The target is a collagen-like protein from Flavobacteriaceae.

Target sequence: MKKIFTLLFMSVFALTSCSNDGPQGPPGPPGPQGPPGPGGGDAEIGTVIDLVGTFNAANDYSLLLDFNEENIEVFESDAVLVYMKTGEDGTADGAPVEVFRMLPQTYYINGEALQYNFDFTFFDVLIFLDGTVDLASLDTDYTNDRVFRVVIVPAEFAETMDTLNIDAVLKSLDIQEMDIKKANF

Starting binder sequence: MKKEISDENKKEGIEILKKLGLLSEEEEKELKKIIEEKEYNTKFMALIRIAVKKRGVKLDAKTFAKAILYGFRLAVKDGKLVVVEEKEKN

The two are predicted to dock like this:
């Protein structure tokens, strides 16, 4: 409950997006993005959003990005890519350089597997923990305040990118890292 | 506009998943509560994906979403939740 209230509160204060986030009544998506054309027309080719969340028993070790709540229009033909922040590598311009790796990612803890994985529909992205490890026994370093970068693009556009390289993806979408929308889940 | 799944299709989804052994009584209760609250469909869809995953059954989330949206039937085959040919209701 408090996490949902905090997210709603952030939406109210951050931008005019609070006008779209009522806790009741369906927020419609904005009108449909026009049909995708080669090169994207006058609309953005893709959407990038960073989310920060904590996995616990209360959320079944899963984080749900609801496209309607975030006013993201997703078509059946879109693809979703998810990257997880795994660390930092030096500094640039006085800020740490964040390291992102594409999901799924698998770690072994005392011989047991822990996997960060995802799936998606045209309604949502679900990011979840899986594996053989006892999830309730995980150190908070694995579960708390985890950062994910979600990229939503037409599938045909994704086929032309080096998707293992998040910097190449951002360049292909003409998106600056400082302009990426952030949400707490 | 929001994509919507009819209450009939949601109820059919619950019934099929129960028959397949993929929902506990607690999970069924939660899904029925979501229908009663007339909440938008994403939480309903997410809980089912979580329930199926907990039982080690694979699913393709986009195929599952279409199946529930359009009322297609589901079965478990080779450890995977799959769409089966839609049968006419009489």
């Amino acid at each position: 409950m408090k996490k949902i209230f905090t997210l709603l509160f952030m939406s109210v204060f951050a931008l005019t997006s609070c006008s779209n986030d009522g806790p009741q009544g369906p927020p419609g998506p904005p009108g449909p993005q026009g049909p995708p054309g080669p090169g994207g027309g006058d609309a953005e080719i893709g959407t990038v959003i960073d989310l920060v969340g904590t996995f616990n028993a209360a959320n079944d070790y899963s984080l749900l990005l609801d496209f309607n709540e975030e006013n993201i229009e997703v078509f059946e033909s879109d693809a979703v890519l998810v990257y997880m922040k795994t660390g930092e590598d030096g500094t640039a311009d006085g800020a740490p350089v964040e390291v992102f790796r594409m999901l799924p990612q698998t770690y072994y803890i005392n011989g047991e597997a822990l996997q960060y994985n995802f799936d998606f529909t045209f309604f949502d992205v679900l990011i979840f923990l899986d594996g053989t490890v006892d999830l309730a026994s995980l150190d908070t370093d694995y579960t708390n305040d985890r950062v994910f970068r979600v990229v939503i693009v037409p599938a045909e556009f994704a086929e032309t990118m080096d998707t293992l390289n998040i910097d190449a993806v951002l360049k292909s979408l003409d998106i600056q890292e400082m302009d990426i929308k952030k949400a707490n889940f | 506009m929001k994509k919507e799944i009819s209450d009939e299709n949601k109820k059919e989804g619950i019934e099929i998943l129960k028959k397949l052994g993929l929902l506990s009584e607690e999970e069924e209760k939660e899904l029925k509560k979501i229908i009663e609250e007339k909440e938008y469909n994403t939480k309903f869809m997410a809980l089912i994906r979580i329930a199926v995953k907990k039982r080690g059954v694979k699913l393709d989330a986009k195929t599952f979403a279409k199946a529930i949206l359009y009322g297609f039937r589901l079965a478990v085959k080779d450890g995977k939740l799959v769409v089966v040919e839609e049968k006419e209701k009489n």

All structures and effects on binding described here are computed predictions, not measurements.

The first mutant, K66→D in helix 4 of the binder, is expected to reduce affinity sharply. K66 only grazes target E76 and F122, and with aspartate in its place the binder cannot be reliably positioned. Reversing the charge beside an acidic target residue may introduce repulsion. The starting binder remains the parent sequence, the best design so far and the basis of the next mutant.

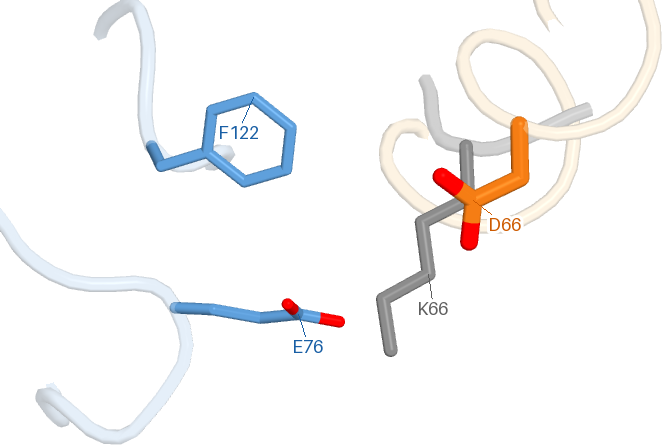
K66→D near target E76 and F122, with the old side chain in gray, the new one in orange and target residues in blue. Throughout, dashed lines are the polar contacts of just the one model drawn; only those that persist from model to model count as bonds in the text.

T42→A, in helix 3, is expected to enhance affinity. Threonine hydrogen-bonds to target D66 and rests against target F123. Alanine gives up the hydrogen bond, but in a shifted pose it touches both residues and also target D124. The smaller side chain probably lets the helix settle closer. This mutant becomes the parent sequence.

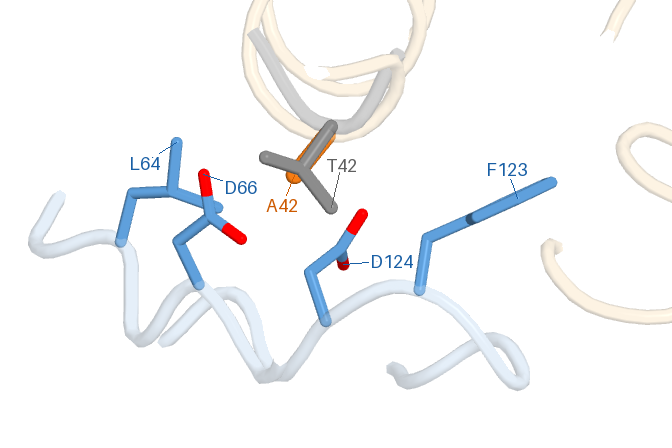
T42→A among target L64, D66, F123 and D124.

Together, N41→D in helix 3 and L59→I in a loop are expected to enhance affinity. Binder residue 41 lies against target F123 before and after, while residue 59 makes no lasting contact. The benefit may be indirect: the binder shifts, and its K3 and K43 form salt bridges with target E76 and E69, respectively. Both substitutions are kept.

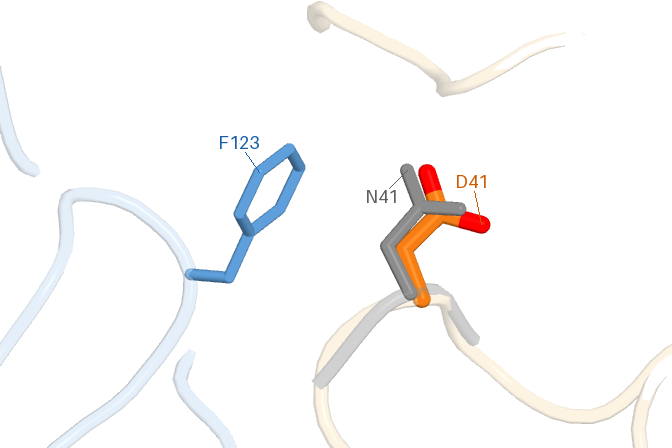
N41→D beside target F123.

The next mutant pairs M45→L in helix 3 with A61→G in helix 4, and is expected to reduce affinity. Leucine preserves methionine's contact with target F123. Glycine trades alanine's packing against target D119 for a backbone hydrogen bond, and binder K62 gains contacts with target E76 and F120. These gains do not explain the decline, though glycine's flexibility may destabilize the helix. The parent sequence stands.

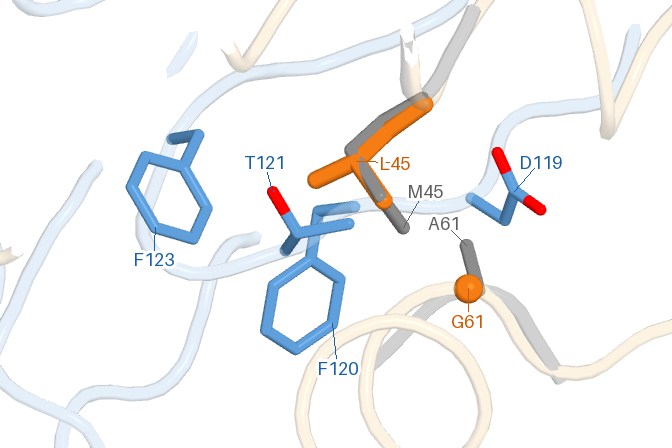
A61→G and M45→L with target D119, F120, T121 and F123.

A61→N with K62→T is expected to reduce affinity greatly. In the parent sequence, A61 touches target D119, while K62 lies along target F120 and hydrogen-bonds to the backbone of target E76 and D78. The mutant has no dependable bound arrangement and is discarded. Asparagine may crowd the site, or threonine may be too short to replace lysine.

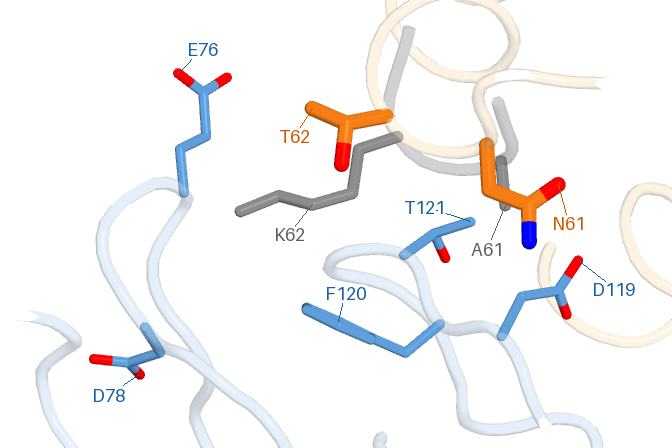
A61→N and K62→T near target E76, D78, D119 and F120.

At the same positions, A61→Q and K62→I are also expected to reduce affinity steeply. Again no reliable complex emerges, and neither is kept. Both pairs enlarge residue 61 and put a β-branched side chain, which helices accommodate poorly, at residue 62. Either feature could be responsible.

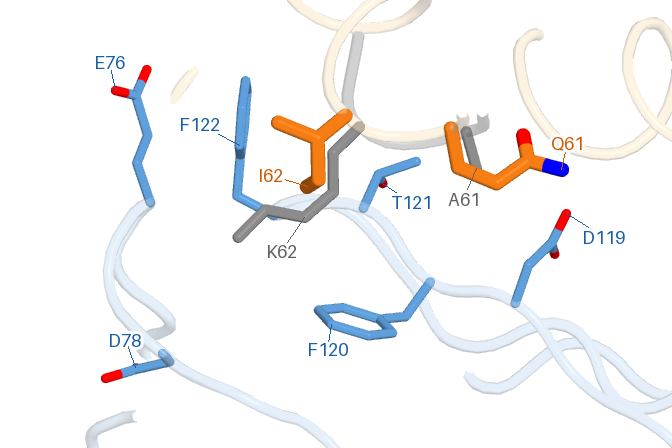
A61→Q and K62→I near target E76, D78, D119 and F120.

Combining K3→M in the N-terminal loop with K43→Q in helix 3 is expected to reduce affinity substantially. The lysines' salt bridges to target E76 and E69 disappear. Methionine instead meets target F122, and glutamine only brushes target L64 and D66. Neutral side chains seem to complement this acidic surface less well, and both lysines stay.

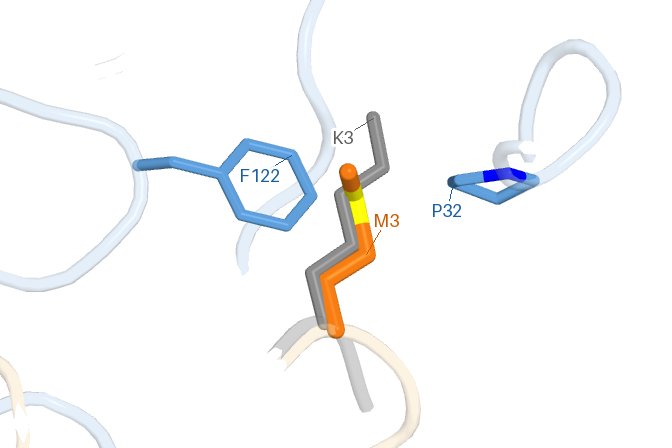
K3→M with target P32 and F122.

The mutant carrying K2→Y in the same loop and A46→F in helix 3 is expected to reduce affinity severely. K2 normally hydrogen-bonds to target N68, and A46 sits against target L64. The mutant cannot be placed with confidence, perhaps because a phenyl ring does not fit where a methyl group did, although the loss of lysine may also matter. It is set aside.

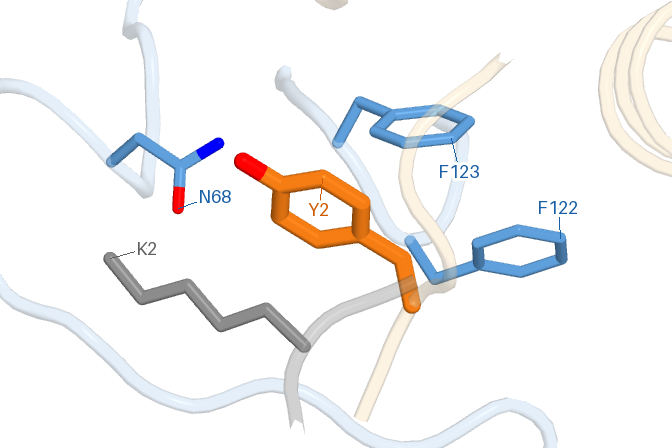
K2→Y near target N68, F122 and F123.

On its own, A42→I is expected to reduce affinity strongly. Alanine nestles among target D66, F123 and D124, whereas isoleucine yields no trustworthy pose. Since alanine also outperforms threonine, the likely explanation is a space too tight for branched side chains. A42 is retained.

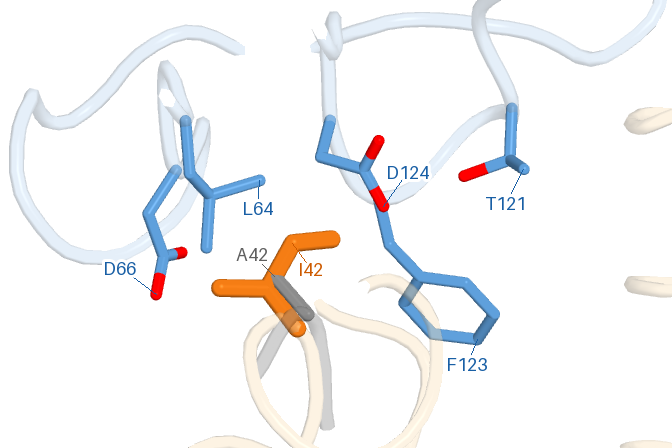
A42→I among target L64, D66, F123 and D124.

K53→R in helix 3, made with K62→Q in helix 4, is expected to enhance affinity. Arginine maintains lysine's salt bridge to target D119 and its packing against target F128. Glutamine stays against target F120 but loses the hydrogen bonds to the backbone of target E76 and D78, so these appear dispensable. The pose shifts, yet the contacts show no clear source of the gain. Both substitutions enter the parent sequence.

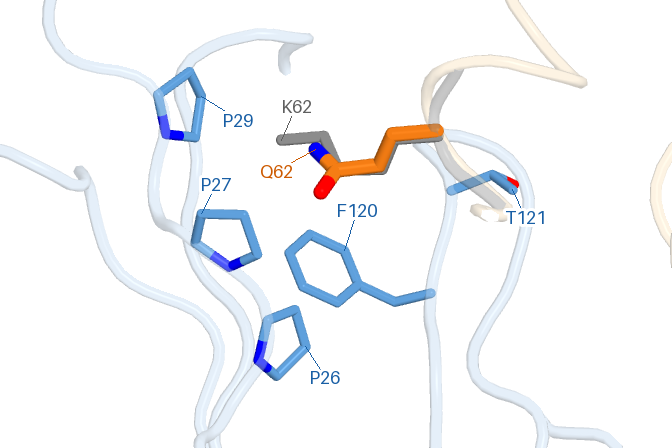
K62→Q with target F120, T121 and the prolines P26, P27 and P29.

Introducing Y40→S, in the loop before helix 3, along with F64→L in helix 4 is expected to enhance affinity. Tyrosine spreads over target D66, N68 and E69, whereas serine hydrogen-bonds to target D66. Binder residue 64 has no persistent contact in either form. Removing the ring may let helix 3 seat more snugly, since binder A42 now reaches target L64. The pair is carried forward.

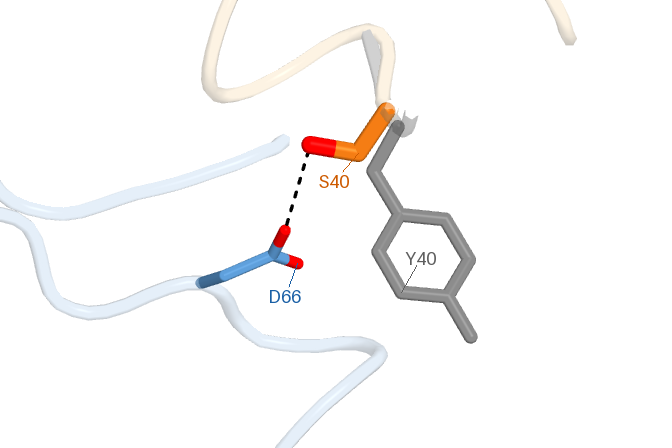
Y40→S beside target D66.

D41→F with A61→G is expected to reduce affinity. Phenylalanine touches target F123 as aspartate does, but binder M45 loses its contact with that ring. Glycine again exchanges packing for a backbone hydrogen bond to target D119, and binder Q62 adds contacts with target E76, F120 and T121. Both glycine mutants thus fare worse despite extra hydrogen bonds, suggesting that alanine is worth more here. The parent sequence is unchanged.

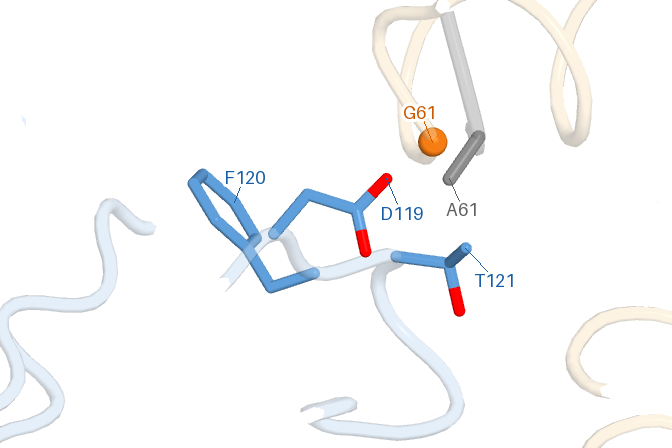
A61→G beside target D119, F120 and T121.

Two loop substitutions, K3→Y and D60→L, are expected to reduce affinity drastically. By now binder K3 only skims target F122 and F123, and binder D60 has no stable partner on the target. Such sparse contacts do not explain why the mutant lacks a credible bound pose. Neither substitution is adopted.

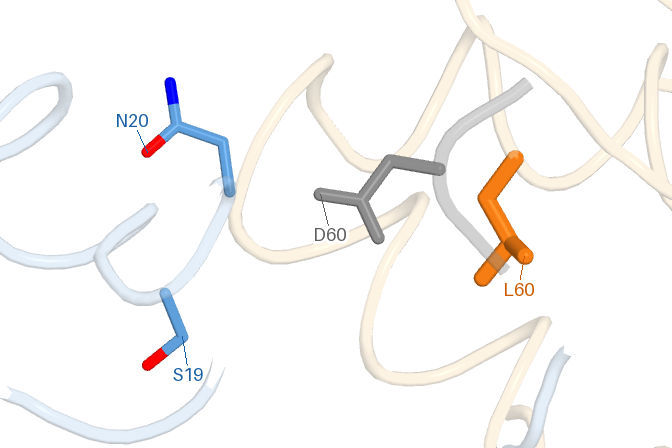
Binder substitution D60→L near target S19 and N20.

When D41→K accompanies A61→S, the combination is expected to reduce affinity. Lysine still touches target F123, and serine keeps the contact with target D119 while hydrogen-bonding to the backbone of target F120. Binder R49 and Q62 also gain packing, so the contacts leave the decline unexplained. One possibility is a less stable binder, since aspartate suits the start of a helix better than lysine, and alanine favors helices more than serine. D41 and A61 remain.

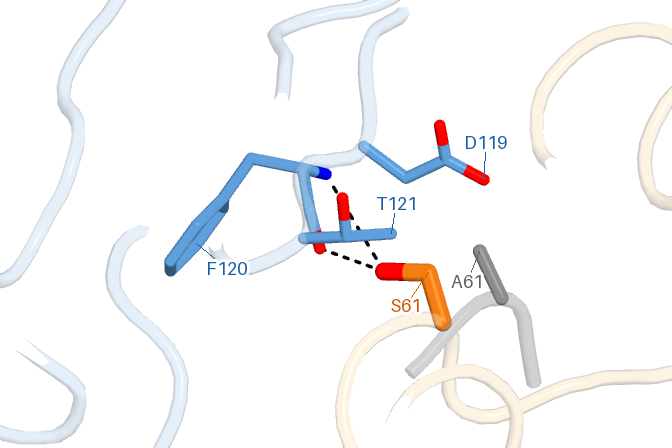
A61→S beside target D119, F120 and T121.

K43→R, together with the loop substitution E85→H, is expected to leave affinity essentially unchanged. In the current parent sequence K43 no longer pairs with target E69 and only grazes target L64, as does arginine. Binder residue 85 makes no steady contact either way. A conservative exchange at the interface's edge plausibly matters little, and the mutant is not taken forward.

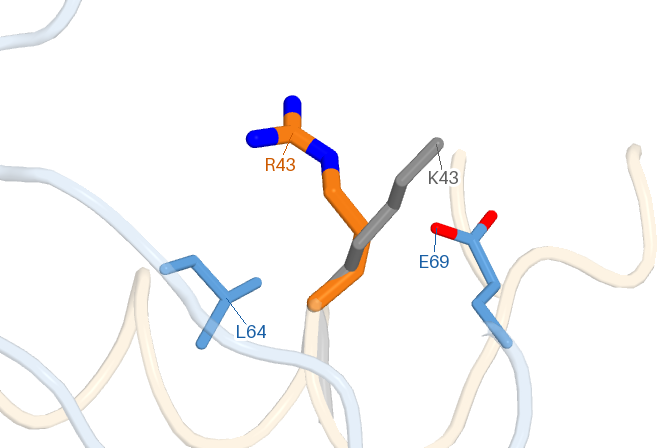
K43→R near target L64 and E69.

Little change in affinity is expected from Q62→Y combined with the loop substitution F72→I. Where glutamine touches only target F120, tyrosine extends across target F120, T121 and F122 and adds a hydrogen bond between backbones. Binder A65 also reaches target F122, while residue 72 stays unengaged. A broader contact surface need not improve predicted binding, and the parent sequence is retained.

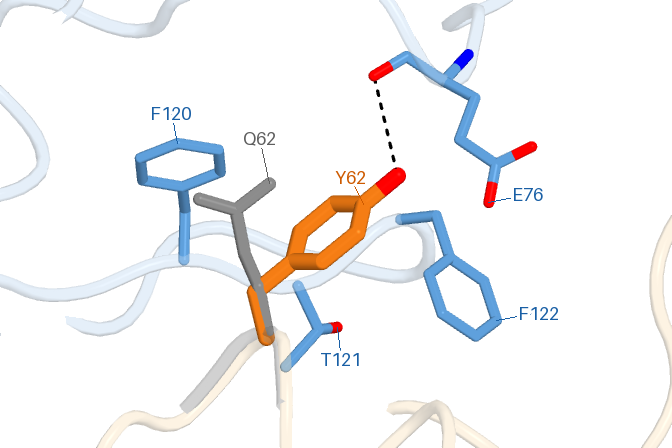
Q62→Y with target E76, F120, T121 and F122.

K3→E with A42→S is expected to reduce affinity sharply. Glutamate loses lysine's faint contacts with target F122 and F123, serine holds none of alanine's contacts with target L64, D66, F123 and D124, and binder A46 parts from target L126. A hydroxyl may be costly to bury at position 42, and the acidic target may repel glutamate, but the two effects cannot be separated. Neither substitution is kept.

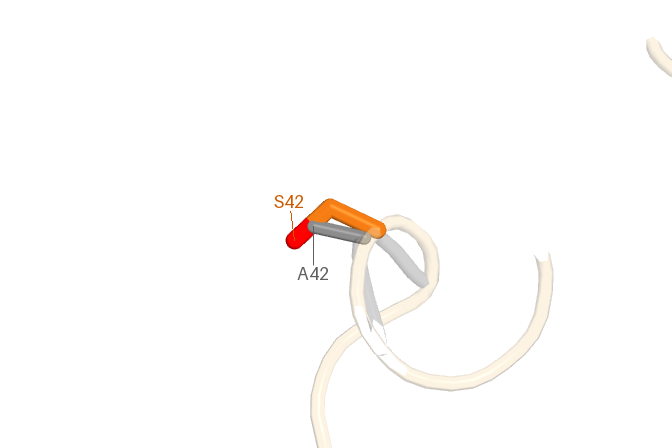
A42→S, with no target residue close enough to be drawn.

The best design overall carries Y40→S, N41→D, T42→A, K53→R, L59→I, K62→Q and F64→L, a set that is expected to enhance affinity greatly over the starting binder.

Final binder sequence: MKKEISDENKKEGIEILKKLGLLSEEEEKELKKIIEEKESDAKFMALIRIAVRKRGVKIDAQTLAKAILYGFRLAVKDGKLVVVEEKEKN

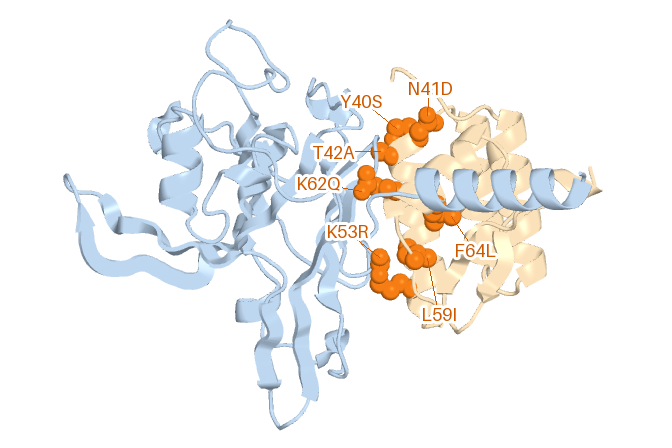
The final complex, with the target in pale blue, the binder in pale orange and side chains that differ from the start as orange spheres.

Against this target, the predictions favor a binder whose helix 3 presents small nonpolar side chains to the target's strands and basic ones to its aspartates. Binder A42 and A46 lie against target L64 and its neighbors. Binder R49 forms salt bridges with target D119 and D124, R53 with target D119, and K54 with target D60. Around this center, binder I5, D41 and M45 meet target F123, S40 hydrogen-bonds to target D66, and I50 rests on target D60 and S62. From helix 4, binder A61, Q62 and A65 cover target D119 through T121.

The clearest preference, established by single substitutions, is for alanine over threonine or isoleucine at binder position 42. Paired substitutions suggest keeping alanine at 46 and 61, serine at 40 and aspartate at 41, while position 62 accepts glutamine or tyrosine. The predictions disfavor aspartate at binder position 66 and, less certainly, glycine at 61, bulk at 46 or 61, β-branching at 62 and removal of lysines near the target's acidic residues. Close fit and complementary charge appear to count for more than added hydrogen bonds.